The target was a phage tail assembly protein, possibly a single domain of it, and the binder was a nanobody. The site was a mostly helical surface with an adjoining loop, mixing charged and hydrophobic side chains. All structures and binding effects here were model predictions, and none came from an experiment.

Target sequence: MNKYLPINIVLQVAKEFDGKELTQLTMRPPTTNDVILSQHHATRVLADGSSHMNEAEAEMHLFAALTGTTREFIGQLEYYDYTQLGKGYDCFLLPLPQYAARCALLFPDSAMESHSPSSEASASESSATGLTTAES

Starting nanobody: EVKLVESGGGLVQPGGSLRLSCAASGSTFIMDFMGWYRQTPGKQRDLVADIGRHGSALYGDSVKGRFTISRDNTKNTVYLQMNSLKPEDTAVYYCYGYLASGGNYWGQGTQVTVSS

Modelled complex:
């Protein structure tokens, strides 16, 4: 309840990693080092001494680190499954009360061990309407 | 300096529609969350809807099924499509932005009035 916990993301399309078929990924809470190292992996220094960071590459490296996989594996996910990793990551950017509410809404299986269903009806209705067009 | 620029408010009859827009200018970062709160005189701001960078949306109970939030990260802009408007939707609507690295940002508010 008062800490960030790993989020389980069920893959709609299972994928092979290290010779094993994965049907879900577990995303751990990011540390500052996770973010900075992912940005480093995606940064190029140009001839004029300026630098360029590819934000999409940084994100794929970050998600790989948080799930214990590789950037190449993340790049092979079905796009819907990739967007679910992004929704999980969004939760970790919130202060703890908002994190707990949003995580319970979007990833109820991960929140099952937390016996706190106070926003259950709103969560269901929001998920059930599914009317958002955001890049989820 | 990050600024939130709102547009789209106004007067509409019950059952009508409005679309609010809000762009975050002055930020080199895509906002982690963007959304809308609303406030009637004498009351606190209530969440209408918000949406994370990756499309995780949350709606207040009174607007579910009638309002749709969306965002365009290439423009750092959030949109709120408000359908089936009711007199109780009358309020000042505030654009909201959040960066984990920078905290909360608020627009100046836009009036939405639903009356016949």
């Amino acid at each position: 309840m008062n800490k960030y916990l790993p989020i389980n993301i069920v893959l709609q399309v299972a994928k092979e990693f290290d010779g094993k078929e994965l049907t879900q990924l577990t995303m751990r809470p990011p540390t500052t080092n996770d973010v900075i190292l992912s940005q480093h992996h995606a940064t190029r220094v140009l001839a004029d001494g300026s630098s360029h960071m590819n934000e999409a590459e940084a994100e794929m490296h970050l998600f790989a680190a948080l799930t214990g996989t590789t950037r190449e594996f993340i790049g092979q996910l079905e796009y819907y499954d990739y967007t679910q990793l992004g929704k999980g990551y969004d939760c970790f950017l919130l202060p703890l009360p908002q994190y707990a509410a949003r995580c319970a809404l979007l990833f109820p299986d991960s929140a099952m061990e937390s016996h706190s269903p106070s926003s259950e009806a709103s969560a269901s209705e929001s998920s059930a309407t599914g009317l958002t067009t955001a890049e989820s | 300096e990050v600024k939130l620029v709102e547009s789209g408010g106004g007067l509409v009859q019950p059952g009508g529609s409005l679309r609010l827009s809000c762009a975050a200018s002055g930020s080199t970062f895509i906002m982690d969350f963007m959304g809308w709160y609303r406030q009637t005189p004498g009351k606190q701001r209530d969440l209408v809807a918000d949406i994370g960078r990756h499309g995780s949306a949350l709606y207040g109970d009174s607007v579910k099924g009638r309002f749709t939030i969306s965002r365009d990260n290439t423009k750092n802009t959030v949109y709120l499509q408000m359908n089936s408007l009711k007199p109780e939707d009358t309020a000042v609507y505030y654009c909201y932005g959040y960066l984990a690295s920078g905290g909360n940002y608020w627009g100046q508010g836009t009036q939405v009035t639903v009356s016949s």

Numbering ran sequentially along each chain, not by an antibody scheme. Each step was compared with the reference, meaning the best design up to that point.

Step 1 combined I30R in CDR1 with G55N and Y59F in CDR2, and the call was that predicted binding went up. Binder positions 30 and 55 stayed at the fringe, near target E55 and K87/D90 respectively. The new F59 lay against target A134, whereas the tyrosine had only grazed S126. The pose shifted, and binder S56 settled against target D90. Closer packing may have helped, though no single replacement could take the credit. This became the reference.

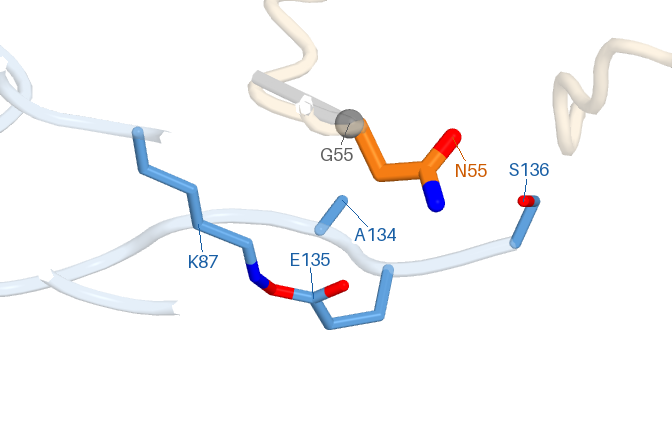
G55N near target K87, A134, E135 and S136, with the old side chain gray, the new one orange and target residues blue. In every panel, a dashed line is a polar contact in that particular model; a bond that most other predictions lack is treated as absent in the text.

Step 2 examined F33I in CDR1, and predicted binding was greatly diminished. The phenylalanine had rested against target D90, L94 and R102, while the isoleucine variant could not be placed reliably. A broad ring can cover a leucine and lie against an arginine, which a shorter, branched side chain probably could not manage.

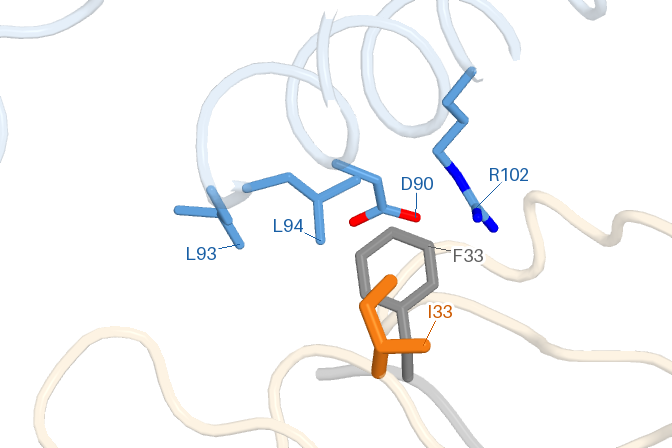
F33I with target D90, L93, L94 and R102.

Step 3 set H54F, N55G and L58T, all in CDR2, against the reference, and the computed outcome was strongly negative. No dependable pose emerged. H54 had hydrogen-bonded to target E59, D90 and the G86 backbone, L58 had lain against R102, L105 and L106, and N55 had been peripheral. Phenylalanine lacks histidine's polar nitrogens and threonine offers less hydrophobic surface, so either loss could have mattered.

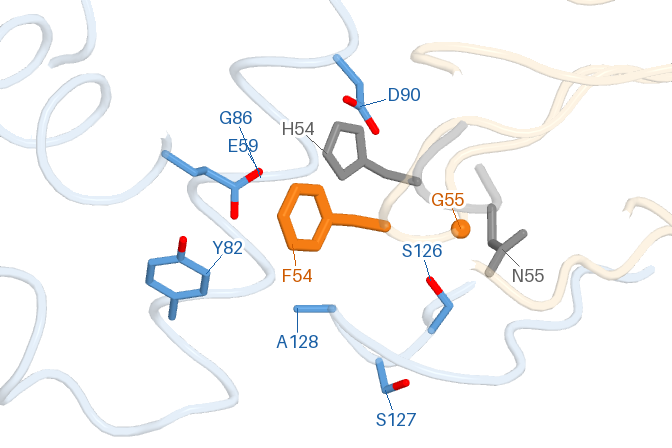
H54F and N55G with target E59, G86 and D90.

In step 4, F33Y in CDR1 with D50E and R53L in CDR2 was predicted to destabilize the complex. Y33 kept the ring's packing and added a hydrogen bond to the target D90 backbone. E50 preserved the salt bridge to target R102, and L53 made a backbone hydrogen bond to D90, which the arginine had hardly reached. However, the pose shifted and binder S56 lost its packing on D90, perhaps offsetting those gains.

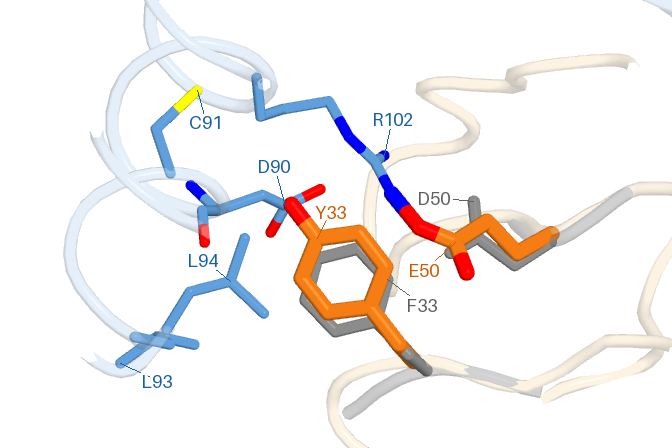
F33Y and D50E with target D90, L94 and R102.

For step 5, with H54F, L58T and F59Y in CDR2, predicted binding was down. The nanobody adopted a different pose, in which F54 touched target A56 and E59 without the histidine's hydrogen bonds. T58 hydrogen-bonded to target R102 and kept L106 but lost L105, while Y59 left A134 and merely brushed L105. The new contacts apparently did not make up for the old arrangement.

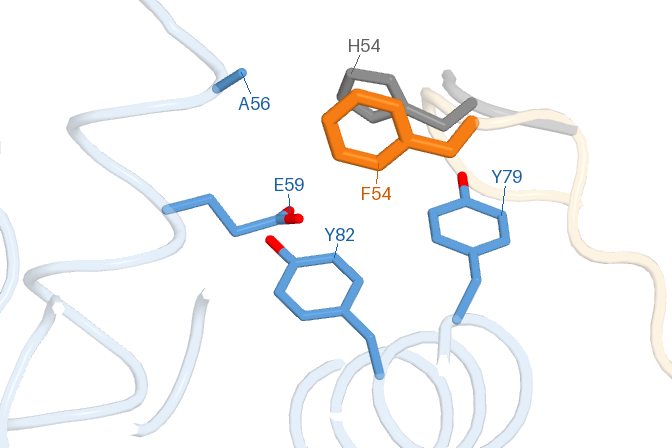
H54F with target A56, E59, Y79 and Y82, the old binder laid onto the new pose.

Step 6 tested D50Y, N55D and S56F in CDR2, and modelled binding was sharply reduced, leaving no trustworthy pose. D50 had supplied the salt bridge to target R102, and S56 had sat against K87 and D90 while hydrogen-bonding to D90 and R102. Aromatic rings removed that charge and hydroxyl, and D55 put an acid near target D90. Any of these could have contributed.

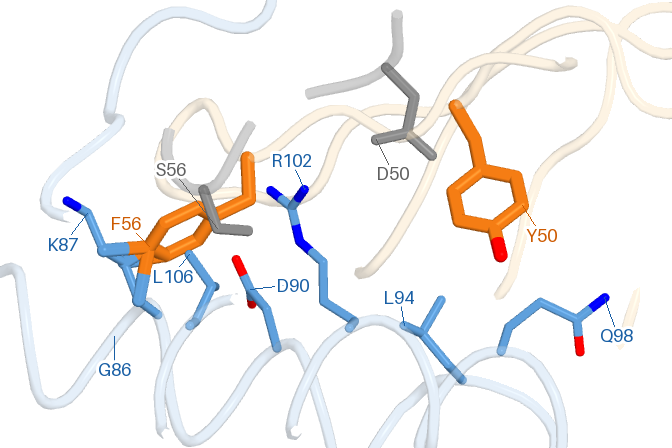
S56F and D50Y with target K87, D90 and R102.

Step 7 compared A100R in CDR3 with the reference, and the computed result was strongly negative. Alanine had only skimmed target L93, yet with arginine there was no convincing pose. So light a contact did not explain the loss, although a long, charged side chain may have been hard to accommodate beside that leucine.

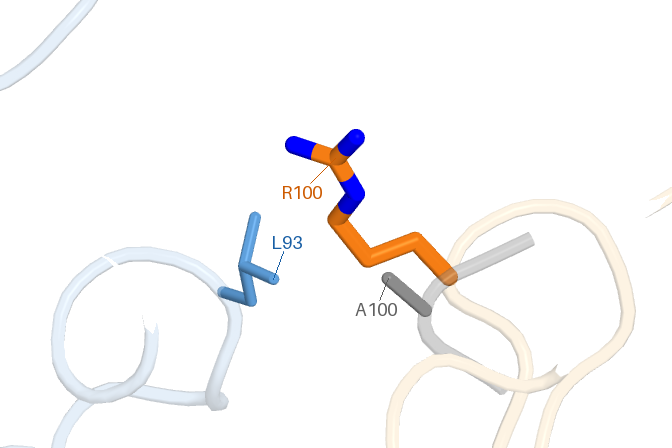
A100R beside target L93.

In step 8, N55D, S56R and A57W in CDR2 destabilized the modelled complex. The pose was different, with R56 forming salt bridges to target E59 and D90 but lacking the serine's hydrogen bond to R102. The backbone of W57 bonded to target K87, where alanine had made only glancing contacts elsewhere, and D55 had no steady partner. Attractive charge pairs seemingly did not compensate for rearranging the interface.

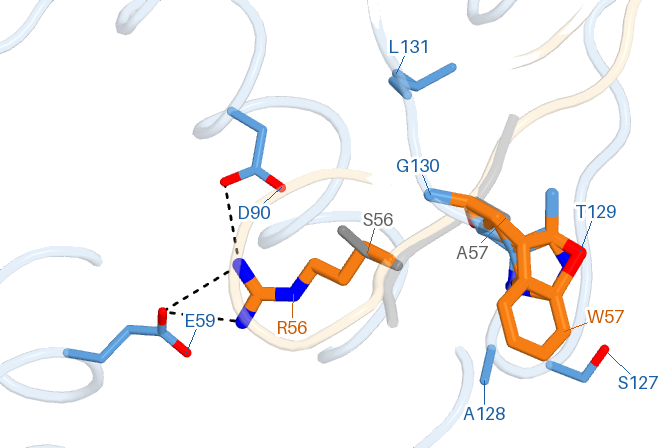
S56R and A57W with target E59 and D90, the old binder laid onto the new pose.

Step 9 brought R30I in CDR1, A57I in CDR2 and N104D in CDR3, and predicted binding went up. Position 30, restored to isoleucine, still only grazed target E55. I57 brushed R102 and L106 much as alanine had, and position 104 had no steady contact before or after. The pose shifted, however, and binder S56 gained hydrogen bonds to target D90 and R102. The benefit may thus have been indirect, perhaps from a better-seated CDR2. All three replacements entered the reference.

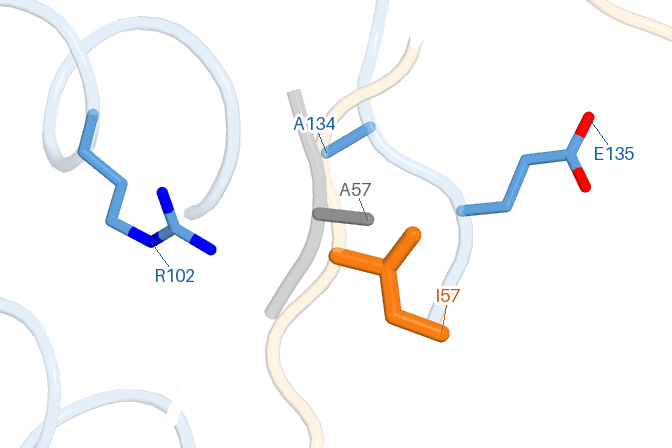
A57I with target R102, A134 and E135.

Step 10 examined R53S in CDR2, and predicted binding was enhanced. By then the arginine was hydrogen-bonding to target D90 through its backbone alone. With a shift in pose, serine kept that bond and added one from its side chain. A short hydroxyl plausibly reached the carboxylate more readily than a long arginine did, despite the latter's complementary charge. S53 was carried forward.

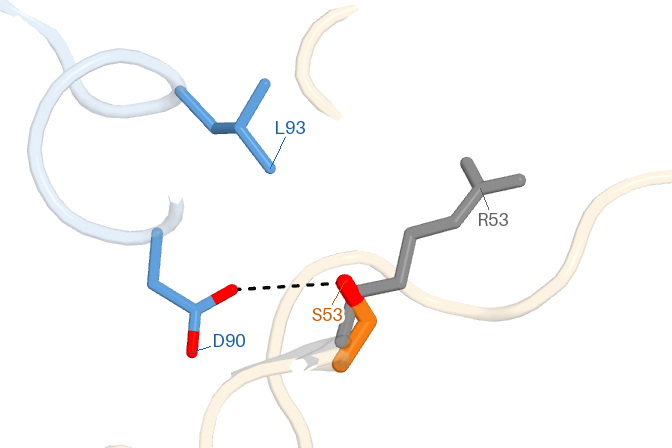
R53S with target D90 and L93.

Step 11 weighed D50W and N55T in CDR2 plus A100F in CDR3 against the reference, with a strongly negative computed outcome. The variant had no reliable pose. Tryptophan could not replace the D50 salt bridge to target R102, and phenylalanine added bulk where alanine had just reached L93. Position 55 had been marginal, making it a less likely cause, but the effects could not be separated.

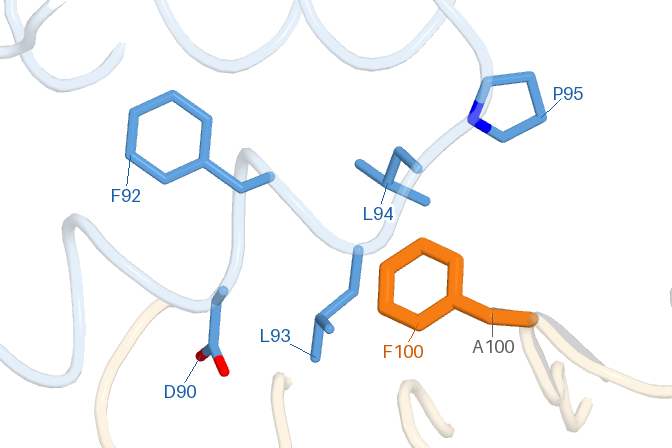
A100F with target D90, L93, L94 and P95, the variant laid onto the earlier pose.

In step 12, D32E in CDR1 with G52Y and S56Q in CDR2 was predicted to destabilize the complex severely, and no credible pose was found. D32 had leaned on target L93, G52 had lain at the edge of D90 and R102, and S56 had hydrogen-bonded to both. Every replacement was larger, so crowding was a reasonable suspicion.

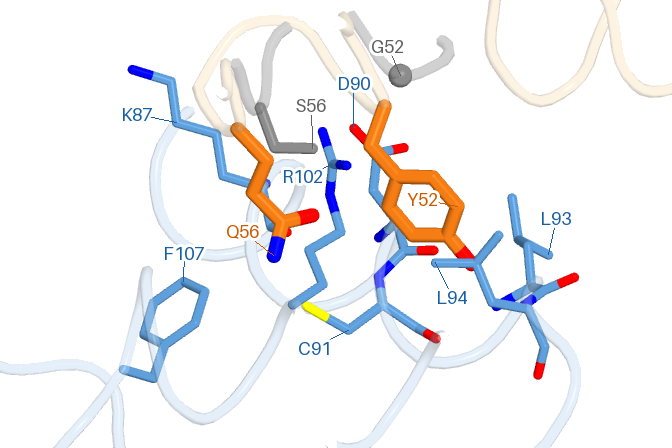
S56Q and G52Y with target K87, D90, L93 and R102, the variant laid onto the earlier pose.

For step 13, S56Y alone in CDR2, the call was that predicted binding fell steeply. Serine had nestled against target K87 and D90, bonding to D90 and R102 through both backbone and side chain. The tyrosine variant could not be placed with confidence. It still offered a hydroxyl, but probably too far from the backbone and on too bulky a group.

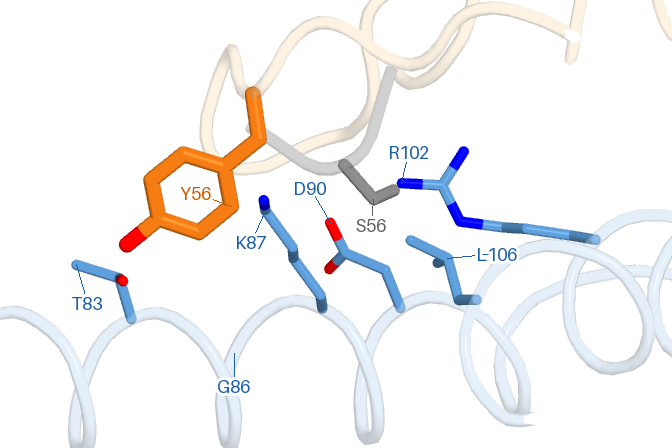
S56Y with target K87, D90 and R102.

Step 14 tested L58Q in CDR2, and modelled binding was diminished. Leucine had covered target R102, L105 and L106, whereas glutamine held only L105. The pose shifted, and binder S53 lost its backbone hydrogen bond to target D90. A polar amide was presumably a poor partner for two leucines and an arginine's aliphatic stem.

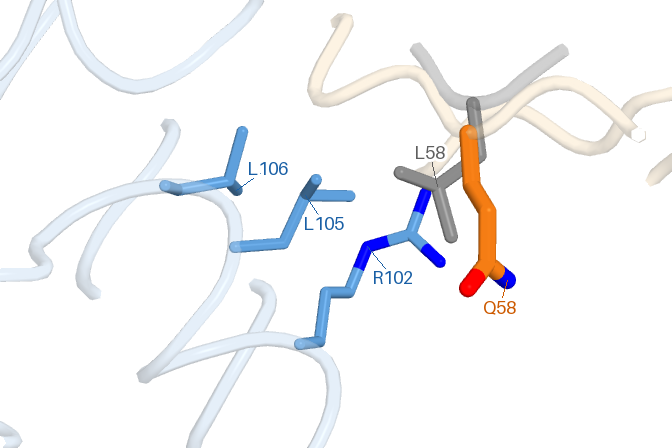
L58Q with target R102, L105 and L106.

Step 15 set H54W, S56E and L58W in CDR2 against the reference, and the computed outcome was strongly negative, with no dependable pose. H54 had bonded to target E59 and D90, S56 to D90 and R102, and L58 had fitted against L105 and L106. The tryptophans may have overfilled their spaces, and glutamate may have been repelled by D90.

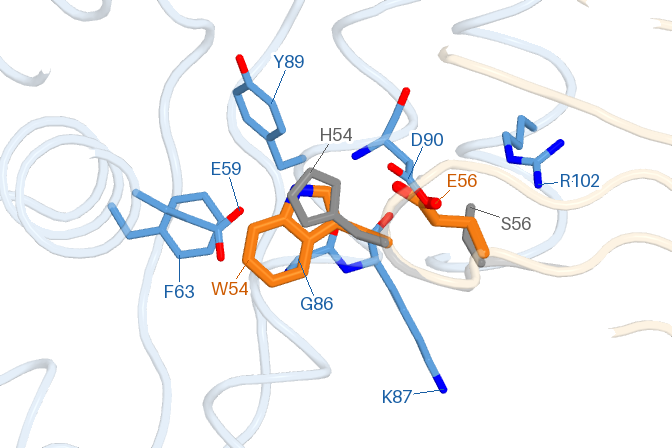
H54W and S56E with target E59, Y89, D90 and R102, the variant laid onto the earlier pose.

In step 16, I51W and L58I in CDR2 with A100L in CDR3 greatly destabilized the predicted complex. W51 reached target T132, T133 and A134, where isoleucine had only grazed R102. L100 pressed more closely on L93, while I58 lost L105. In the shifted pose, binder L47 met target A101 and L105, and I57 met A123. But binder D32 left target L93, and S56 lost its hydrogen bonds to D90. Added packing apparently could not repay those central losses.

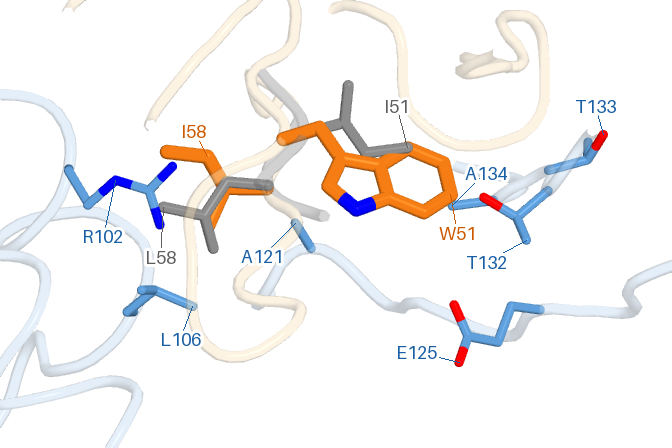
L58I and I51W with target R102, L106, T132, T133 and A134, the old binder laid onto the new pose.

The best design overall came from step 10 and carried R53S, G55N, A57I, Y59F and N104D. It was predicted to bind far better than the start, with a confidently modelled interface.

Final nanobody: EVKLVESGGGLVQPGGSLRLSCAASGSTFIMDFMGWYRQTPGKQRDLVADIGSHNSILFGDSVKGRFTISRDNTKNTVYLQMNSLKPEDTAVYYCYGYLASGGDYWGQGTQVTVSS

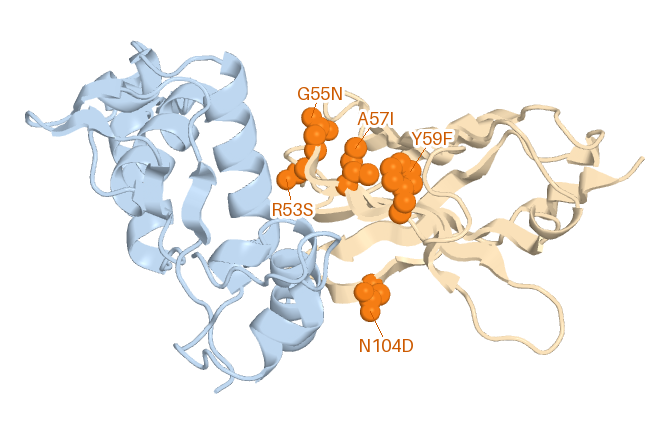
The whole final complex, target pale blue and binder pale orange, with side chains that differ from the start as orange spheres.

The predictions favored a compact, polar CDR2 around target D90, with serines at binder positions 53 and 56 and H54 also reaching target E59. They favored D50 paired with target R102, flanked by the aromatic F33 against L94 and the hydrophobic L58 against L105 and L106. Binder D32 and Y98 lay along target L93, with Y98 also covering L94 and P95, though Y98 was never varied.

Single replacements argued against isoleucine at binder position 33, tyrosine at 56, glutamine at 58 and arginine at 100. Grouped replacements suggested, less directly, keeping D50 and H54 and avoiding bulk at 52, 56 and 100. Extra contacts were generally disfavored when they disturbed the hydrogen bonds around target D90 and R102.